The surface this binder covers is one face of a long helix in ECU06_1150, a C2H2 zinc finger protein from Encephalitozoon cuniculi. A stripe of leucines, isoleucines and methionines runs along it, interrupted by a tyrosine and a serine and bordered by charged side chains. All structures and effects described here come from computer predictions of the interface, not from measurements.

The target sequence: MRCEWEGCQEEIGDNVRGHLLSHIEKDEEARCLWKDCARYGEAQASKHALLAHARRHTGERPFECHLCGKDYTRSDPLKKHLLRHEAVDSKNENLIRKIEYLGQLLAEYRRESLRIMNDIESIRYNIQAMSRKIAYETKGNKSSL

The starting design, a 63-residue minibinder: NPALERLPRLMDELMRAADRVEWIMKNMDPGDPEDRRDWEELKRDFAETKREFFEAQAEAAAQ

Computed backbone of the complex, before any changes:
């Protein structure tokens, strides 16, 4: 993949970590200088934190939870996440209630969105017709005699 | 007719408010509280702009 770090024109090969470290070590402030990064120029807590952040840009998220699909740049967060699934088995009822609540919320937003879209469509037609009527009345008043 | 003179501006403002509501409906995550807050704000702005437009339309029609 092509590196989008400020001033870099290289293709990132097999050693993604080494390539990213070469950029990170040049700047004492641990700032991400990846093009279009939402945190461009912001100092991270450490160079290690900056490296983990920068993997967002390179797309390295090889550690995916098989239960919910959440992915991670490192294996340790995934292992902690998987243990959370096991620890929450005793709270399955609470999780089911949360899923049901989110389903209701999505259904309400869907229904409301359809109503509002119909309203907007009607208003757009009304406005277009009115704009034409106003234009004719403005132009035509002096020619009607 | 002062109401008739205001209508082009109000129509443009209402169309822009409608565009913003349409955009957020297509792009928001209903599960995100910040997106829900923006959704409510944009709906309120649309309703207020719509009310102002229809008030001016009614005034212009009464002449």
């Amino acid at each position: 993949m092509r590196c989008e770090w400020e001033g870099c024109q290289e293709e990132i090969g097999d050693n993604v970590r080494g390539h990213l470290l070469s950029h990170i070590e040049k700047d004492e402030e641990a700032r991400c200088l990846w093009k279009d990064c939402a945190r461009y120029g912001e100092a991270q807590a450490s160079k290690h934190a900056l490296l983990a952040h920068a993997r967002r840009h390179t797309g390295e998220r090889p550690f995916e939870c098989h239960l919910c699909g959440k992915d991670y740049t490192r294996s340790d967060p995934l292992k902690k996440h998987l243990l959370r699934h096991e620890a929450v088995d005793s709270k399955n009822e609470n999780l089911i209630r949360k899923i049901e609540y989110l389903g209701q919320l999505l259904a309400e937003y869907r229904r409301e969105s359809l109503r509002i879209m119909n309203d907007i469509e009607s208003i757009r037609y009304n406005i277009q017709a009115m704009s034409r009527k106003i234009a004719y009345e403005t132009k035509g008043n002096k020619s009607s005699l | 007719n002062p109401a008739l003179e205001r209508l082009p501006r109000l129509m443009d403002e209402l169309m822009r408010a409608a565009d913003r509501v349409e955009w957020i409906m297509k792009n928001m995550d209903p599960g995100d509280p910040e997106d829900r807050r923006d959704w409510e704000e944009l709906k309120r702005d649309f309703a207020e702009t719509k009310r102002e437009f229809f008030e001016a339309q009614a005034e212009a029609a009464a002449q």

The binder is two helices joined by a loop. Its M11, L14, A18, V21, F46 and F53 cover the target's I120, I123, I127 and M130, while its loop lies near the target's Y109. Each step mutates the best design so far and is compared with it.

The first step is M25E, and the modelled interface improves slightly. In the first helix, the methionine lay against the target's S113, I116 and M117. The glutamate gives up I116 but adds a hydrogen bond to S113 and a backbone hydrogen bond with Y109. This break in the greasy stripe seems able to accommodate a polar side chain, and E25 is carried forward.

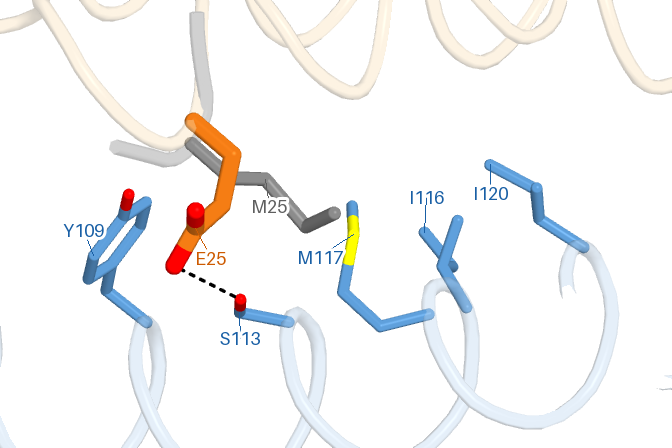
M25E beside target Y109, S113, I116 and M117, with the old side chain in gray, the new one in orange and target residues in blue. Each close-up shows one of several predicted models, with close polar atoms joined by dashes; the text goes by what most predictions agree on, which may be fewer bonds.

With E55A, in the second helix, predicted binding is unchanged. Neither side chain has a lasting contact with the target, and the small rearrangements elsewhere have no net effect. The mutation is dropped.

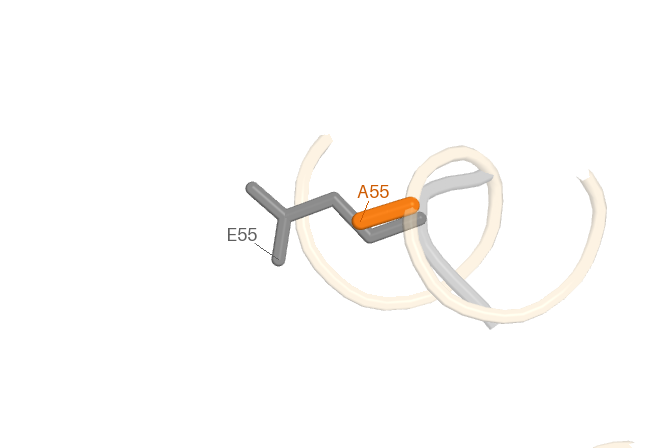
E55A, with no target residue close enough to be drawn.

Next come L10I and M28L, and the design is predicted to bind better. In the first helix, I10 reaches the target's I127, where leucine had no steady partner. In the loop, L28 rests on the target's Y109 as methionine did. The binder also shifts, bringing its L7 onto the target's I127 and M130, while its L14 and M15 leave I127 and its D19 loses a salt bridge to the target's R124. A better fit along the stripe is plausible, though neither mutation can be credited alone. Both are kept.

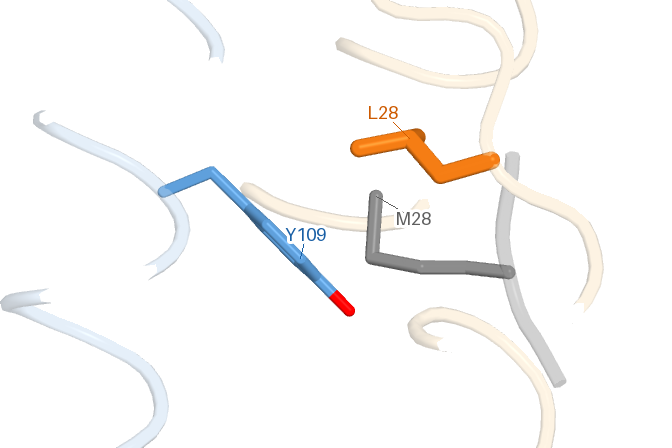
M28L next to the target's Y109.

M11W leaves predicted affinity about where it was. The methionine already touches the target's R124 and I127, and the larger tryptophan extends to Q128. Meanwhile the binder's L7 and A18 lose hydrophobic contacts, which may offset the added surface. M11 stays.

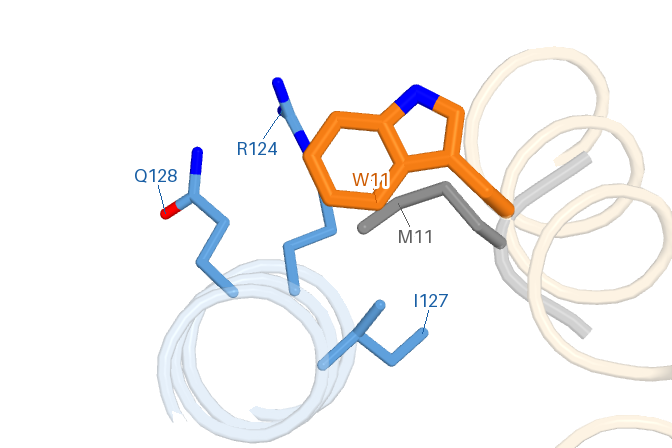
M11W with target residues R124, I127 and Q128.

The following step combines A3L, P8A and W39Y, and predicted affinity is higher. Near the start of the first helix, L3 gains a contact with the target's I134, while position 8 has no stable contact before or after. In the second helix, Y39 preserves the tryptophan's contact with the target's Y109 and its hydrogen bond to E112. It loses the packing against S113 and I116 but forms a hydrogen bond to the S113 backbone, a job suited to tyrosine's hydroxyl. Either the longer hydrophobic patch or the new bond could be responsible, and all three mutations are carried forward.

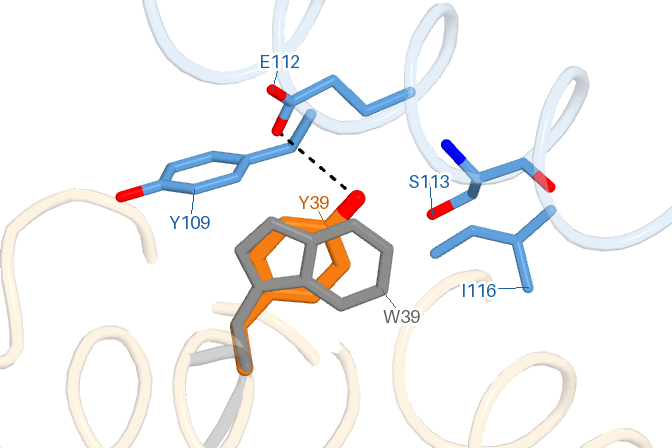
W39Y among target Y109, E112, S113 and I116, with the old binder laid onto the new pose.

T49V makes no appreciable difference to predicted binding. It swaps a hydroxyl for a methyl group in the second helix, where neither residue engages the target. The binder's E25 gains a salt bridge to the target's R110, and its F53 and Q57 slip off the target's M130. Threonine remains.

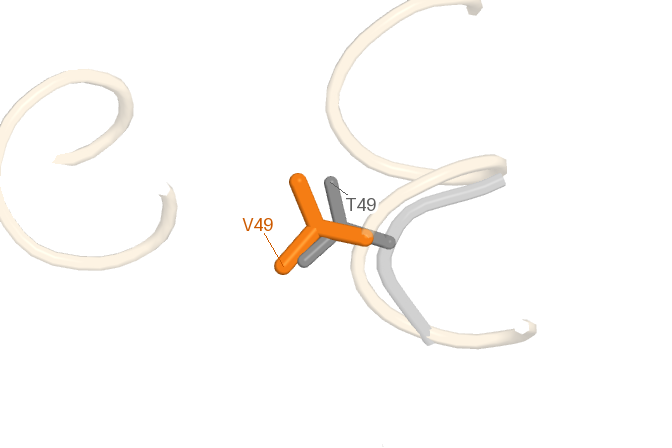
T49V, with no target residue near enough to show.

When T49V is paired with F54R, the design again scores level with the best so far. Position 54 has no steady target partner as either an aromatic ring or a positive charge, which probably explains why so large a chemical change matters so little. Neither is kept.

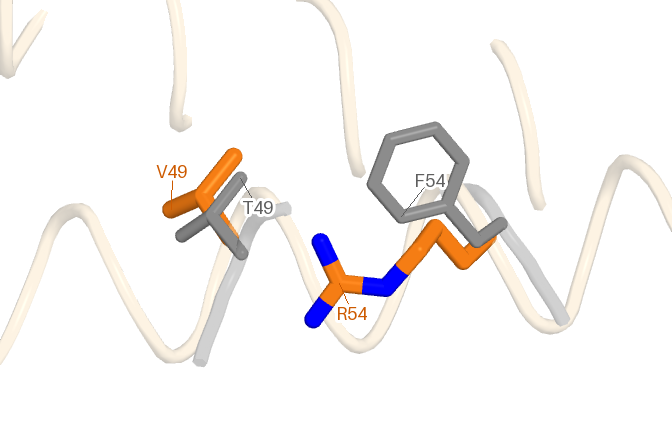
T49V and F54R, with no target residue within drawing range.

With E13R, A17L and I24F, all in the first helix, the modelled interface deteriorates. A17 and I24 only grazed the target's I120 and S113, respectively, and none of the new side chains makes a lasting contact. The binder moves, its L3, L4 and L7 losing the target's I134, S131 and I127 as its M11 takes over that end of the stripe. Added bulk may have altered how the helix sits, but this step cannot single out a cause. The set is discarded.

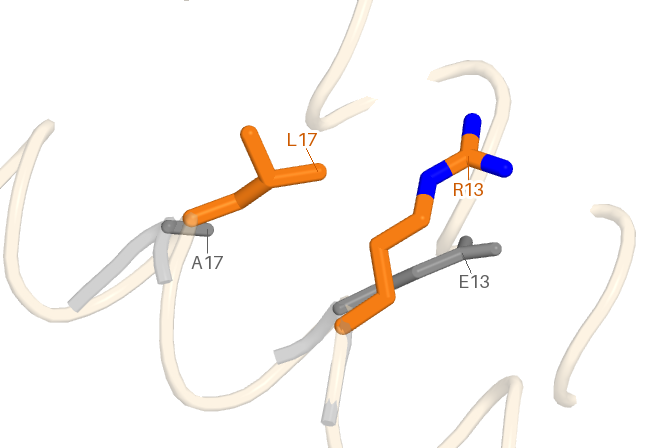
E13R and A17L, with the old binder laid onto the new pose and no target residue close enough to appear.

On its own, F54R leaves predicted binding unchanged. Once more, neither side chain engages the target, and the binder's P30 loses contact with the target's L105 and Y109 at no evident cost. F54 is retained.

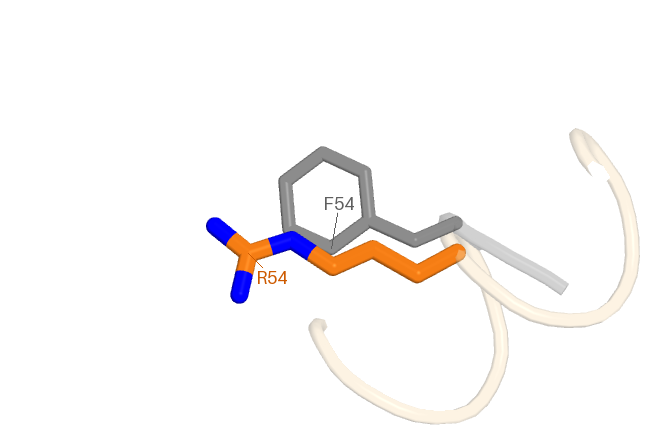
F54R, with no target residue near enough to draw.

Combining A17L, T49V and F54R also gives about the same predicted affinity. Leucine merely brushes the target's I120, as alanine did, and the other two positions stay out of contact. The binder's F46 picks up the target's I123 while its K50 loses a salt bridge to D119. A17L thus looks tolerable in this company, but nothing is carried forward.

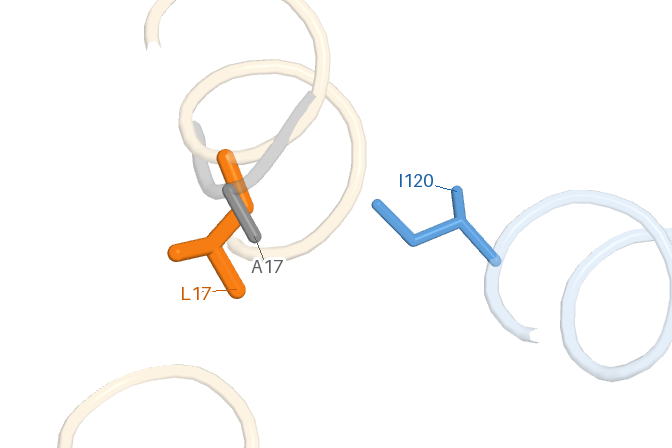
A17L near the target's I120.

Y39K and F46A come next, and predicted binding is sharply reduced. The tyrosine met the target's Y109, E112 and S113, and the phenylalanine covered I116, D119 and I120. The mutant cannot be placed reliably, so its contacts are unknown. A flexible lysine and a tiny alanine presumably cannot replace two broad rings, although their shares of the loss cannot be separated. Both aromatics stay.

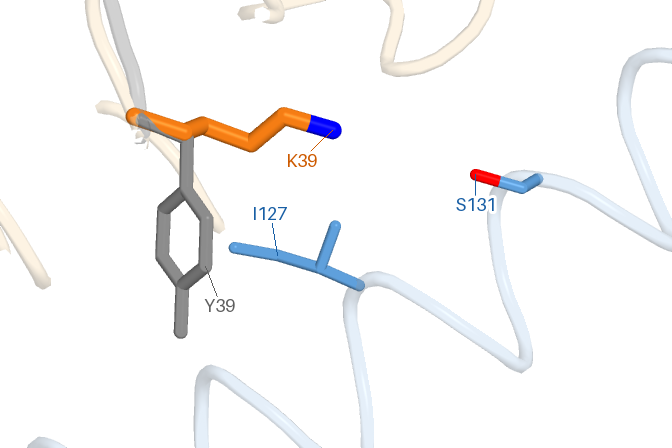
Y39K with target I127 and S131, the old binder laid onto the new pose.

I24F alone scores far below the best design so far and is rejected. The isoleucine only skims the target's S113, and the mutant has no trustworthy placement, so contacts do not explain the drop. Perhaps a rigid ring disturbs the binder's own packing near the loop. That makes I24F a suspect in its earlier combination with E13R and A17L, though why the loss was milder there is unclear.

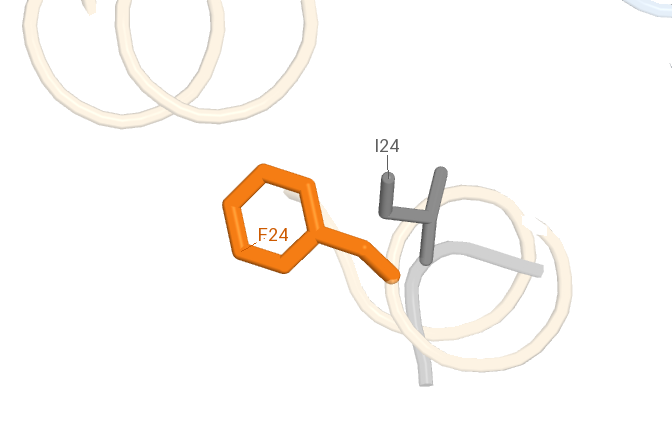
I24F, with the old binder laid onto the new pose and no target residue in drawing range.

The design with L28W, G31W and E34F, in and just after the loop, is predicted to bind worse. W28 spreads from the target's Y109 onto L105 and L106. W31 reaches a patch including the target's L78, K79, L82 and L102, where glycine hardly touched anything. Position 34 leaves the target's Y72 and P77 for R17, E60 and P62. The binder shifts, however, and its E25 and P30 lose their packing on the long helix. The large rings seem to gain contacts at the expense of the existing fit, and none is kept.

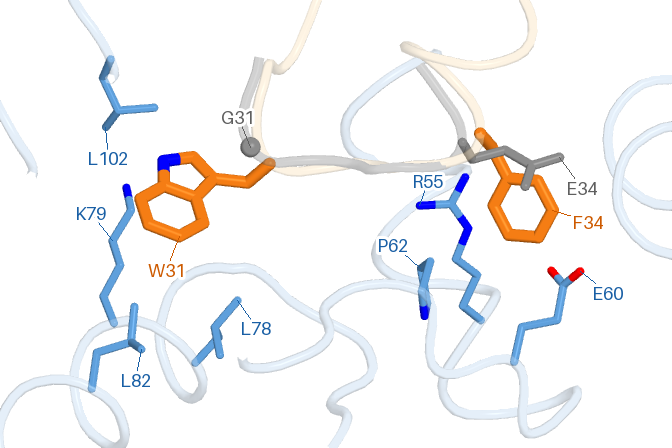
G31W and E34F with target E60, P62, L78, K79, L82 and L102, the old binder laid onto the new pose.

After A8R and E25Q, the modelled interface is no better or worse. Position 8 still has no steady partner, and glutamine touches and hydrogen bonds to the target's S113 just as glutamate does. The negative charge appears dispensable, and the best design so far stands.

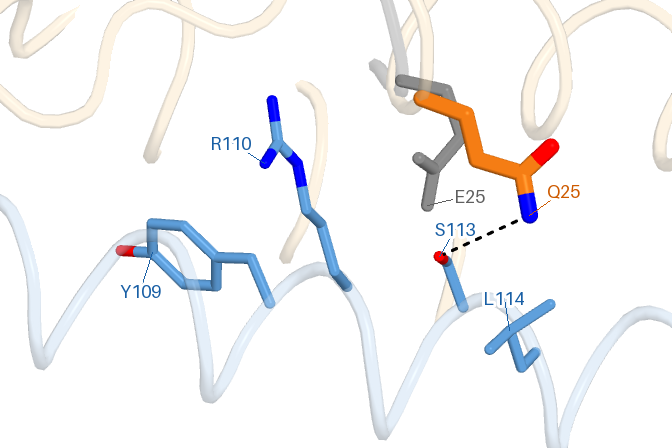
E25Q beside target Y109, R110, S113 and L114.

E25L with D35M likewise leaves predicted binding unchanged. Leucine gives up the hydrogen bond but lies against the target's R110 and S113, while M35, in the second helix, forfeits aspartate's salt bridge to the target's K70. Neither polar link seems essential, though new packing, including binder L28 on target L106, may compensate. The pair is set aside.

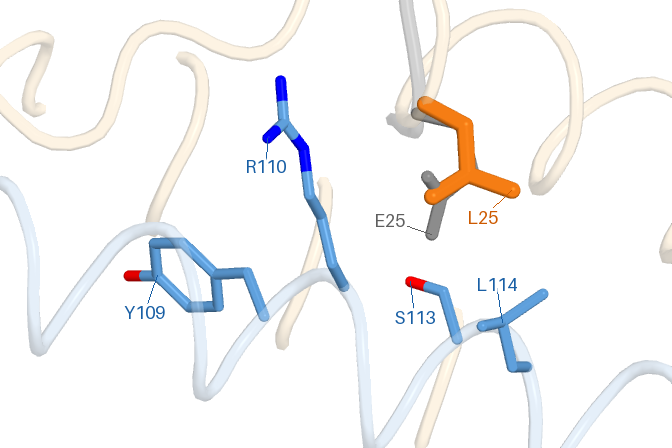
E25L with the target's Y109, R110, S113 and L114.

With E25W, K43Y and K50Y, predicted affinity is far lower. The glutamate bonded to the target's S113, and the two lysines of the second helix formed salt bridges with its E112 and D119. No dependable model of the new complex emerges. Lost charge pairing, crowding by three rings, or both could be to blame, and the mutations are discarded.

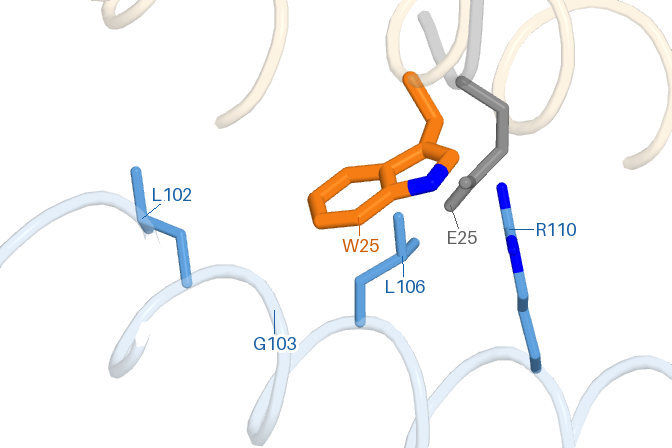
E25W with target L102, G103, L106 and R110, the old binder laid onto the new pose.

E25Q by itself scores about the same as the best design so far. The amide preserves both the contact and the hydrogen bond with the target's S113, supporting the idea that charge matters little here. E25 stays.

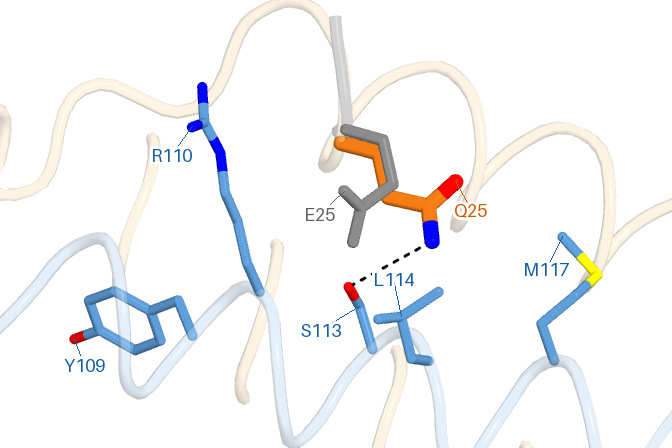
E25Q among target Y109, R110, S113, L114 and M117.

The overall best design carries A3L, P8A, L10I, M25E, M28L and W39Y. It is predicted to bind far better than the start, with moderate confidence in the modelled interface.

Its sequence: NPLLERLARIMDELMRAADRVEWIEKNLDPGDPEDRRDYEELKRDFAETKREFFEAQAEAAAQ

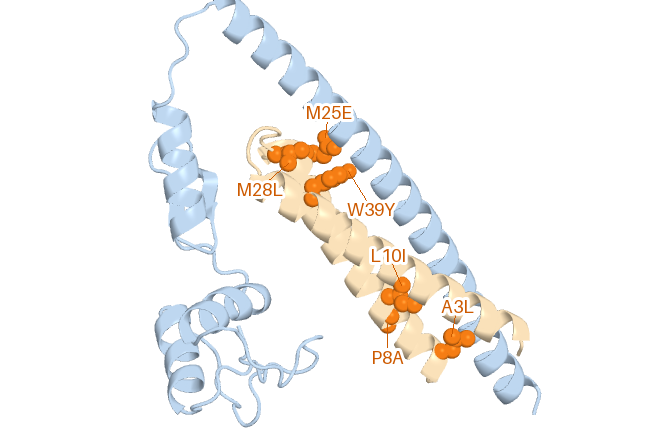
The whole final complex, with the target in pale blue, the binder in pale orange and the side chains that differ from the start as orange spheres.

The predictions favor a binder that covers the target's hydrophobic stripe from I116 to I134. Aliphatic side chains and methionine at binder positions 3, 4, 7, 10, 11, 14, 18 and 21 do this from the first helix, joined by the rings of F46 and F53 from the second. Around the target's Y109, the favored arrangement has L28 and P30 in the binder's loop and a tyrosine at 39 that both packs and hydrogen bonds. Position 25 is more permissive, with glutamate, glutamine and, in one combination, leucine faring alike.

Complementary charges line the edges. The binder's K43 and K50 meet the target's E112 and D119, and its acidic D29, D32, D35, D38 and E41 meet the target's R84, K70, R61 and R56, although not every bridge appears necessary. The mutations tried at binder positions 49, 54 and 55 offer no predicted gain. The predictions argue against phenylalanine at 24, removing the rings at 39 and 46 together, and introducing large aromatics as a group, whether at 28, 31 and 34 or at 25, 43 and 50.